# Mutating a nanobody against a bacterial acyl carrier protein

Target, acyl carrier protein: MTTLSRDQVREMMGEVLAAQGKELPANDDAQLSEIGFRSLDFSELALRVEDELDTELNFDAPGLRSIETVGDVLTFIDQLQQAS

Starting nanobody: QVQLVESGGGPVEAGGSLRLSCAASGRTYSFYALAWFRQAPGKEREFLSVLKRILGTTSIADSVKGRFTMSRDPAKITVYLQMNGLKPEDTAVYYCAALRVGRGRRRPLTEAYDDWGQGTQVTVSS

Here is the predicted structure of the unmutated complex.
């Protein structure tokens, strides 16, 4: 009940990009560097997720440094929700 | 940067119903929740209800639980407040407010909301 689905996080990720005039491709294999999704955008996404859930997420999780694709972001956020 | 426009207020007899609307425009991605407040003459603004933009979950104040319900349109940029069983004590200006990302659940009441509508008057006669 209190978790965001993969599709909901994808929607939020798309909104972070849309605020900059950028688009989120449908393909989860899309490279973050090619679509212009940077570390500051990830921080913004994280804040939005925390606000929706009314909870703090533990960003010390070890997977953060291996994030290269849209799918990696979505999987990492899902893992954070499972660990809280 | 988010413009909020309330509508649907007006005079109504006690026991009646009204449906208020709040339409958001502008940078709608900058907020994660929309809320309803009201302010009766001589009183401070009172929180009524909040809806999370993406999750769609709602919270409603105990004082109006069972009479008021909050909902949204499918585009998630308009929220509604359905008010049933209205009483003269419900007479107030009703405000819509947006809760920006990063200011959220740790802030009490009005200080957390940076974007407000101009309000819509509800007047309940006996």
């Amino acid at each position: 009940m209190t978790t965001l689905s993969r599709d909901q996080v994808r929607e939020m990720m798309g909104e972070v990009l849309a605020a900059q005039g950028k688009e989120l491709p449908a393909n989860d294999d899309a490279q973050l560097s090619e679509i212009g999704f940077r570390s500051l955008d990830f921080s913004e996404l994280a804040l939005r997720v925390e606000d929706e859930l009314d909870t703090e997420l533990n960003f010390d999780a070890p997977g953060l440094r291996s994030i290269e694709t849209v799918g990696d972001v979505l999987t990492f956020i899902d893992q954070l929700q499972q660990a809280s | 940067q988010v413009q909020l426009v309330e509508s649907g207020g007006g005079p109504v007899e006690a026991g009646g119903s009204l449906r208020l609307s709040c339409a958001a425009s502008g940078r709608t991605y900058s907020f994660y929740a929309l809320a309803w407040f009201r302010q009766a003459p001589g009183k401070e603004r009172e929180f009524l209800s909040v809806l999370k933009r993406i999750l769609g979950t709602t919270s409603i104040a105990d004082s109006v639980k069972g009479r008021f319900t909050m909902s949204r349109d499918p585009a998630k940029i308009t929220v509604y407040l359905q008010m049933n069983g209205l009483k003269p004590e419900d007479t107030a200006v009703y405000y819509c407010a947006a809760l920006r990302v990063g200011r959220g659940r740790r802030r009490p009441l009005t200080e957390a909301y940076d974007d407000w509508g101009q309000g819509t008057q509800v007047t309940v006669s006996s």

The site was largely helical and acidic. Target E11, E15, D51, E52 and D54 lay alongside the basic R48 and the nonpolar L4, M12, A19 and L47. Residues are numbered sequentially along each chain, not by an antibody scheme.

All structures were computer models, and effects on binding were predicted from them rather than measured. Each mutant was built on and compared with the working design, the best one so far.

## 1. V101K

V101 in the binder's CDR3 rested against target L47 and R48. Given V101K, the mutant was expected to bind far worse than the working design. No reliable pose emerged, perhaps because lysine brought a positive charge up against target R48.

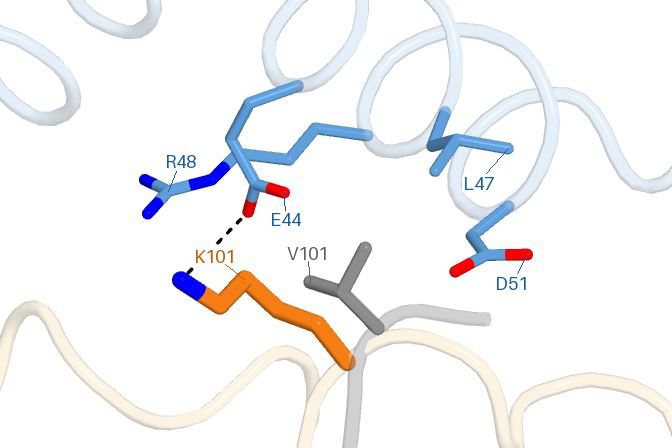
V101K near target E44, L47, R48 and D51, with the old side chain gray, the new one orange and target residues blue. Here and below, any dashes link polar atoms that lie close in one sampled model; only those that persist from model to model count as bonds in the text.

## 2. Y32I

Y32 in CDR1 lay against target D51. With Y32I, predicted binding was about unchanged, and the mutation was not kept. Isoleucine preserved the contact, suggesting that it needed no aromatic ring. Elsewhere, binder I54 reached target L4, and the binder's G104 backbone hydrogen-bonded to target D51.

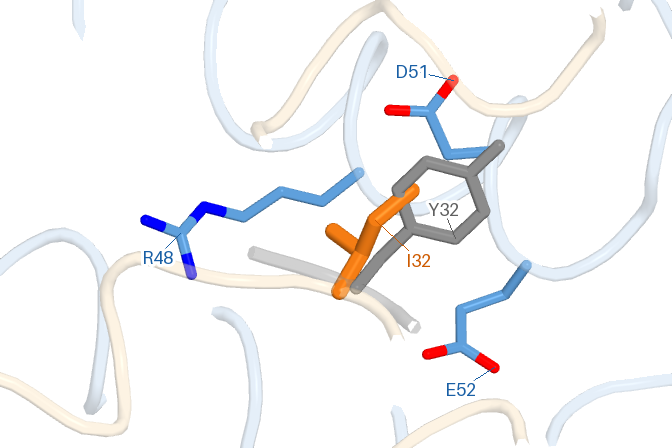
Y32I with target R48, D51 and E52.

## 3. R53I

R53 in CDR2 formed a salt bridge with target E15 while sitting near the like-charged target R48. The prediction for R53I was a large setback. The binder could not be placed confidently, so losing the bridge probably outweighed any relief from repulsion.

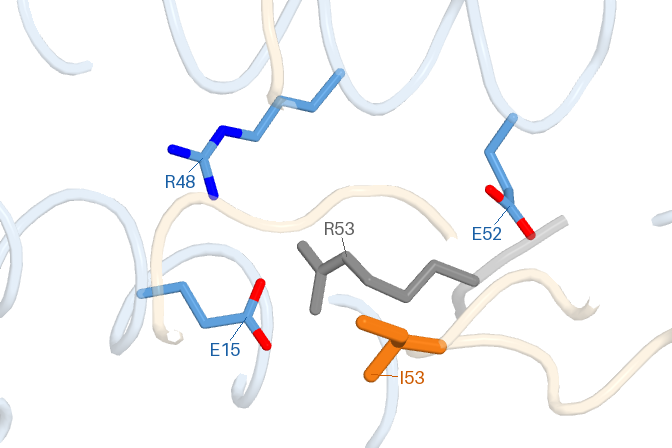
R53I with target E15, R48 and E52.

## 4. V101Q

Glutamine replaced the valine touching target L47 and R48. With this mutation introduced, binding was predicted to weaken. Q101 touched only R48. Binder Y32 gained a hydrogen bond to the target D51 backbone, but framework K76 lost its salt bridge to target E11. A compact nonpolar side chain may have suited this spot better.

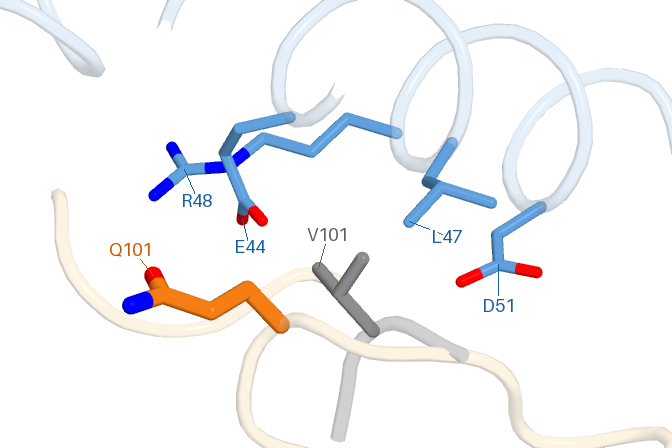
V101Q with target E44, L47, R48 and D51.

## 5. Y29K

Y29 in CDR1 leaned on target E15 and A19 and made a backbone hydrogen bond with target R48. Modelled binding under Y29K was severely impaired. No dependable pose remained, suggesting that the ring's packing mattered more than a possible charge pair with E15.

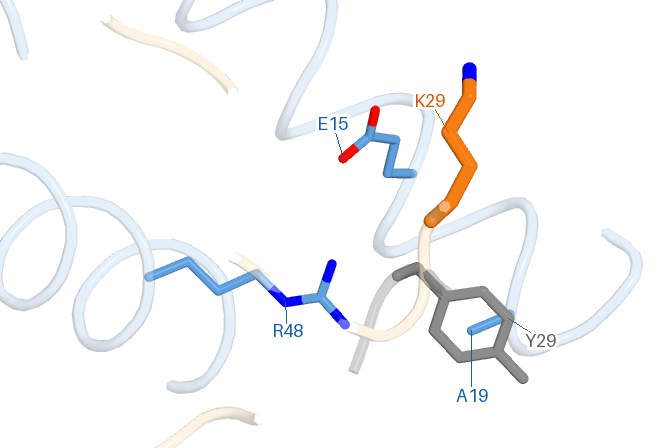
Y29K with target E15, A19 and R48.

## 6. Y32F+L55V

Binder Y32 touched target D51, while L55 in CDR2 contacted target L4 and E52, with a backbone hydrogen bond to the latter. The pair was expected to fall short of the working design. Those contacts survived, with F32 adding target E52 and V55 adding target T2, so contacts did not explain the decline.

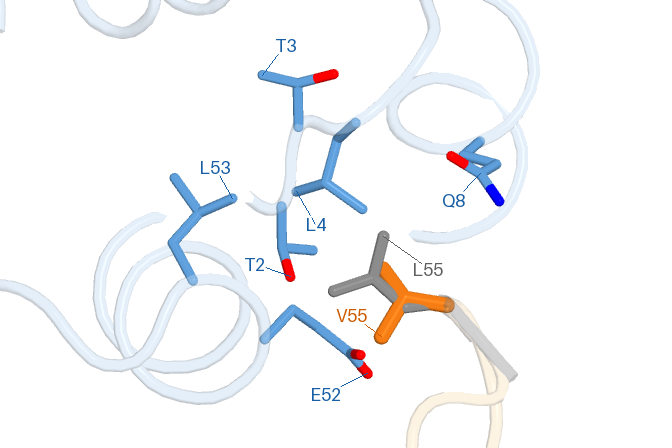
L55V with target T2, T3, L4, Q8, E52 and L53.

## 7. Y32F+R105Y

Binder Y32 sat against target D51, and R105 in CDR3 against target D54. For this mutant, computed binding deteriorated. F32 added target E52, but Y105 made no lasting contact. Binder R53 and R106 gained salt bridges to target E11 and D54, respectively, while binder K52 lost its bridge to D54 and Y29 left target A19. Removing positive charge near an acidic loop may have contributed.

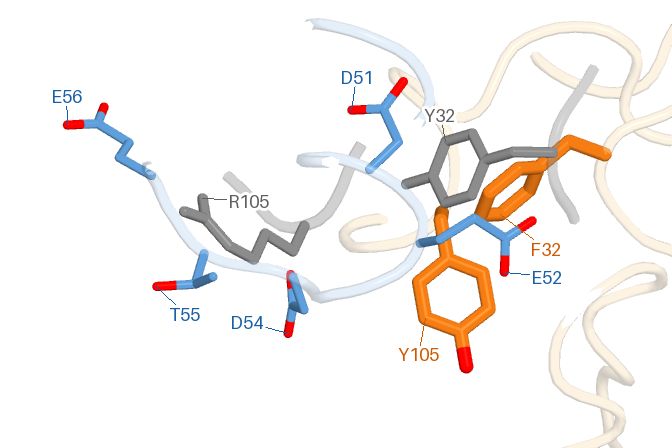
Y32F+R105Y with target D51, E52, D54, T55 and E56.

## 8. K52N+V101G

K52 in CDR2 bridged to target D54 and hydrogen-bonded to the backbone of target D51 and E52. Binder V101 covered target L47 and R48. Together, the mutations were a major predicted setback. No convincing pose was found, plausibly because a charged anchor and a nonpolar contact were removed at once.

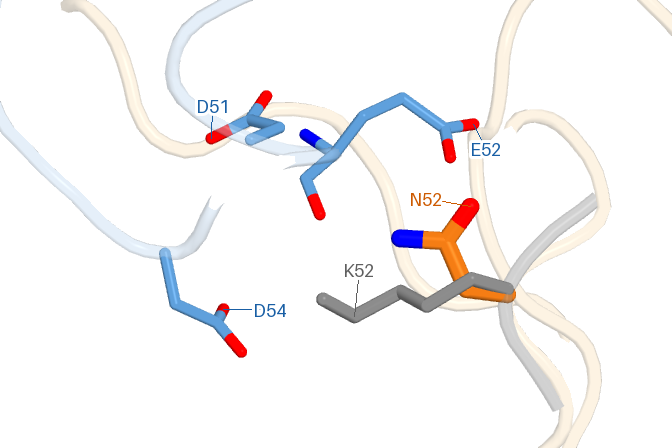
K52N, laid onto the earlier design's pose, with target D51, E52 and D54.

## 9. G102P+R106G

In CDR3, G102 made a backbone hydrogen bond to target D51, and R106 had no stable partner. With both replaced, binding was expected to weaken. P102 touched target R48 and D51 without that bond, probably because proline lacks a backbone NH. Binder R107 gained a bridge to target D51, binder R53 replaced K76 at target E11, and binder Y29 left target A19.

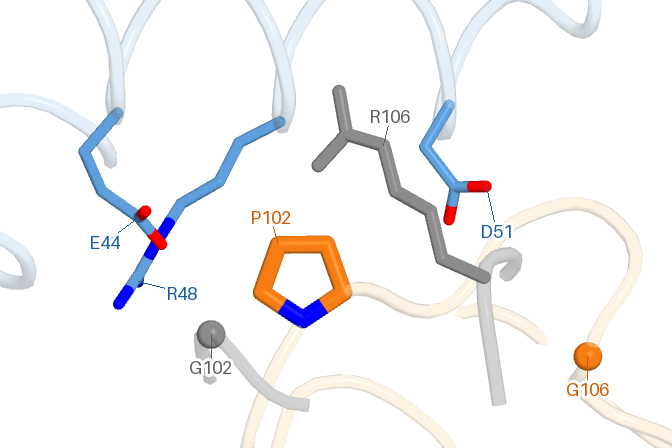
G102P+R106G with target E44, R48 and D51, the old binder laid onto the new pose.

## 10. R105E

This mutation reversed the charge of the binder residue resting on target D54. Predicted binding was impaired. E105 found no steady partner, and the links from binder K76 to target E11 and binder G102 to target D51 disappeared. Repulsion from the acidic surface was a likely cause.

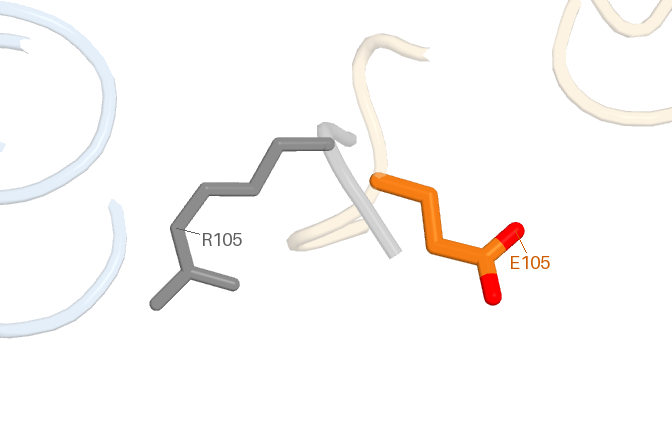
R105E, the old binder laid onto the new pose, with no target residue close enough to draw.

## 11. I54N+R105H

I54 in CDR2 nestled among target Q8, E11, M12 and E52, with backbone hydrogen bonds to Q8 and E52. Binder R105 touched target D54. The mutant was expected to fall far short of the working design. It had no trustworthy pose. Losing nonpolar packing on M12 may have hurt, although neither mutation was tested alone.

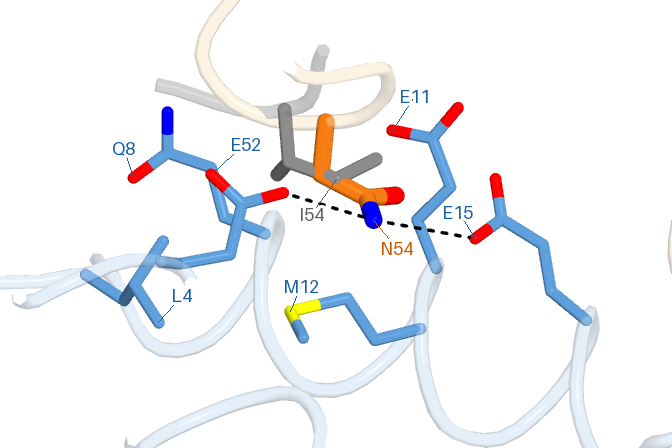
I54N with target L4, Q8, E11, M12, E15 and E52.

## 12. Y32N+I54K

Binder Y32 met target D51, and binder I54 met target Q8, E11, M12 and E52. For this pair, modelled binding deteriorated. N32 hydrogen-bonded to D51 and K54 bridged to target E11 and E15, but position 54 lost Q8 and binder K76 lost its bridge to E11. The new polar contacts apparently did not compensate.

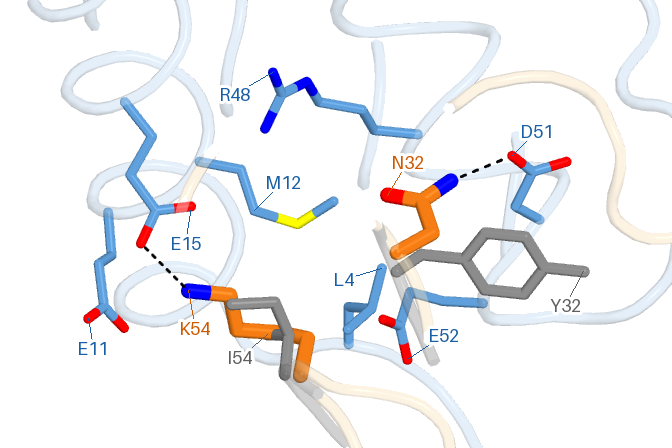
Y32N+I54K with target L4, E11, M12, E15, R48, D51 and E52.

## 13. S30D+L55F

S30 in CDR1 had no regular target contact, whereas binder L55 lay against target L4 and E52. The predicted result was a severe setback, with no reliable pose. Phenylalanine may have been too bulky, or aspartate unwelcome near an acidic site.

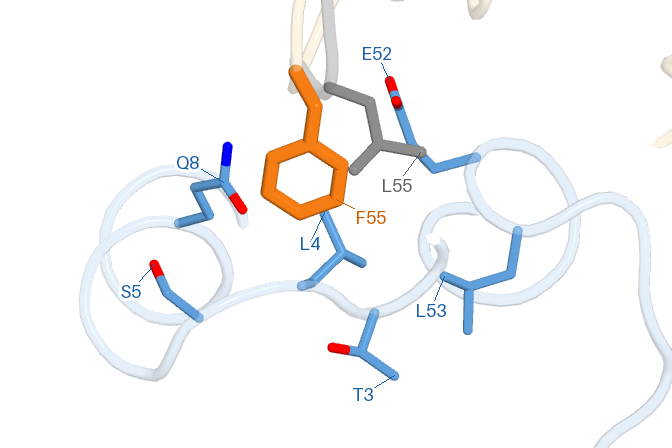
L55F, laid onto the earlier design's pose, with target T3, L4, S5, Q8, E52 and L53.

## 14. R53K

Binder R53 paired with target E15, close to target R48. With lysine introduced, binding was predicted to improve, and this mutant became the working design. K53 kept the salt bridge without approaching R48 in this model. Its smaller charged group probably fitted more easily between the two.

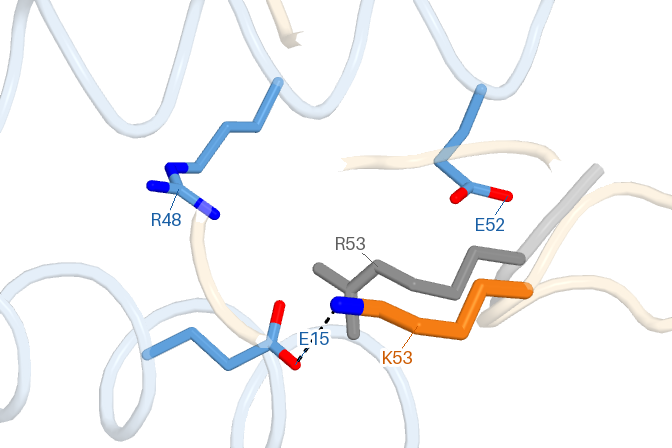
R53K with target E15, R48 and E52.

## 15. K53T+G102L

Binder K53 bridged to target E15, and the binder's G102 backbone bonded to target D51. Computed binding under these mutations was greatly impaired. T53 had no steady contact, while L102 met target L47 and R48 and made a backbone hydrogen bond with target E44. The pose shifted, and binder Y29 lost its contacts. As with R53I, losing the E15 bridge likely contributed.

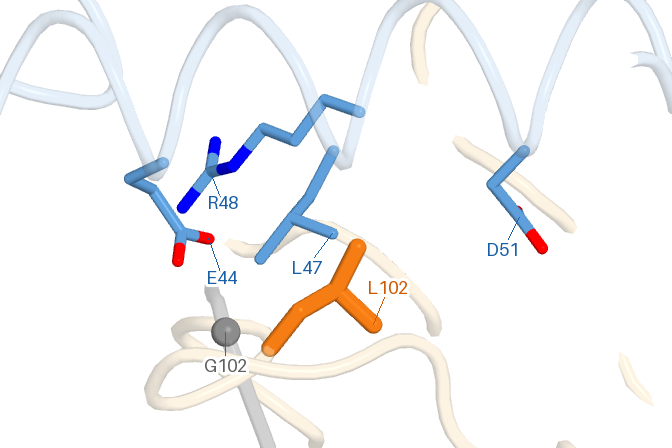
G102L with target E44, L47, R48 and D51, the old binder laid onto the new pose.

## 16. K53R+V101P

Binder K53 paired with target E15, and binder V101 touched target L47 and R48. The mutant was expected to bind less well than the working design. R53 kept the bridge but again approached R48, P101 touched only R48, and binder K52 lost its bridge to target D54. Undoing R53K probably explained at least part of the decline.

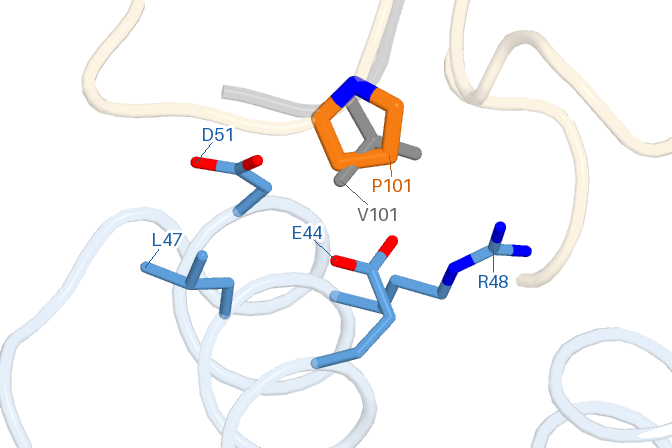
V101P with target E44, L47, R48 and D51.

## 17. Y32T+P108G

Binder Y32 rested on target D51, while P108 in CDR3 had no lasting contact. For this mutant, predicted binding improved, and both mutations were carried forward. T32 touched target R48 and hydrogen-bonded to D51, which also gained bonds from the binder's R103 and G104 backbones. G108 found no partner, and binder K53 now lay near R48. The added bonding around D51 may have helped, but neither mutation was isolated.

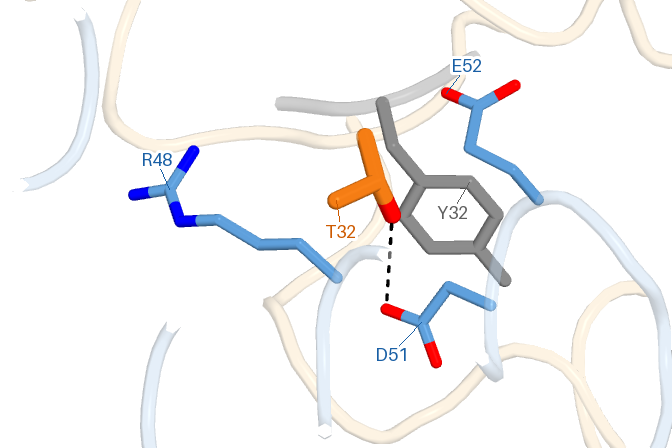
Y32T with target R48, D51 and E52.

## 18. F31Y+A33G

Neither F31 nor A33 in CDR1 consistently touched the target. With both mutated, the prediction was an improvement, and the mutant became the working design. Y31 only grazed target R48, and G33 made no steady contact. Hydrogen bonds from binder K52 to target E52 and binder R103 to target D51 were lost. The contacts did not account for the gain.

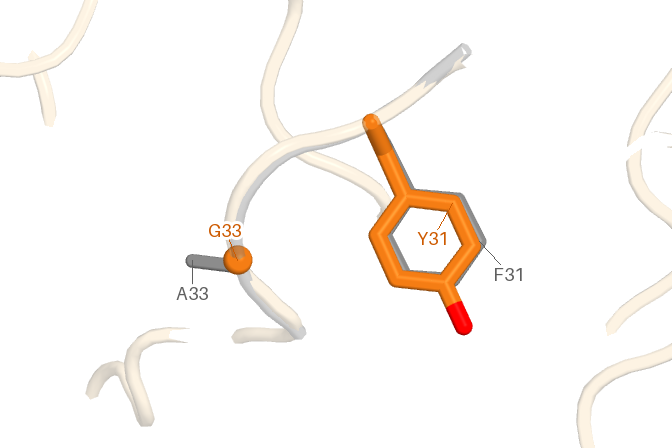
F31Y+A33G, with no target residue close enough to draw.

## The resulting design

The best design carried F31Y+Y32T+A33G+R53K+P108G. It was predicted to bind far better than the starting nanobody, with a confidently modelled interface.

Final sequence: QVQLVESGGGPVEAGGSLRLSCAASGRTYSYTGLAWFRQAPGKEREFLSVLKKILGTTSIADSVKGRFTMSRDPAKITVYLQMNGLKPEDTAVYYCAALRVGRGRRRGLTEAYDDWGQGTQVTVSS

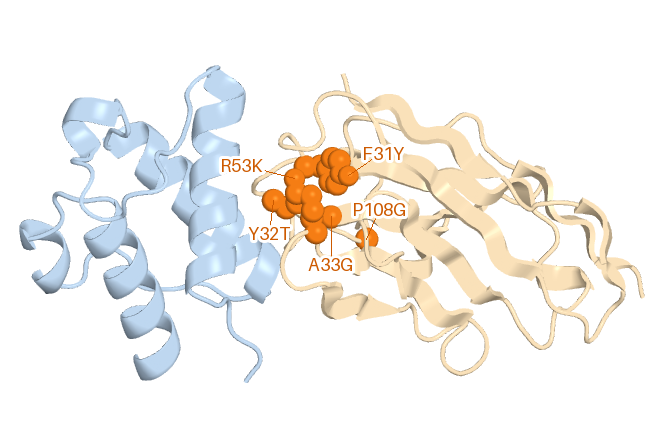
The final complex, with the target pale blue, the binder pale orange and side chains that differ from the start as orange spheres.

## What this target wants from a binder

The predictions favored well-placed positive charge in CDR2: K52 facing target D54, and lysine over arginine at 53 facing target E15. They also favored keeping the binder's packing residues, with Y29 against target E15, A18 and A19, I54 and L55 in the patch around target L4, M12 and E52, and V101 beside target R48.

The best models surrounded target D51 with hydrogen bonds from binder T32 and the backbones of G102 and G104. In the final model, binder R105 and R107 paired with target E56 and D54, respectively. Binder Y31, G33 and G108 belonged to favorable pairs, but their individual roles remained unknown.

The predictions argued against lysine at binder positions 29 and 101, glutamine at 101, an uncharged residue at 53 and an acid at 105. Replacing binder K52, I54, L55 or G102 also fared poorly, though only double mutants tested this. Despite the site's acidity, the models did not favor trading established packing for extra positive charge.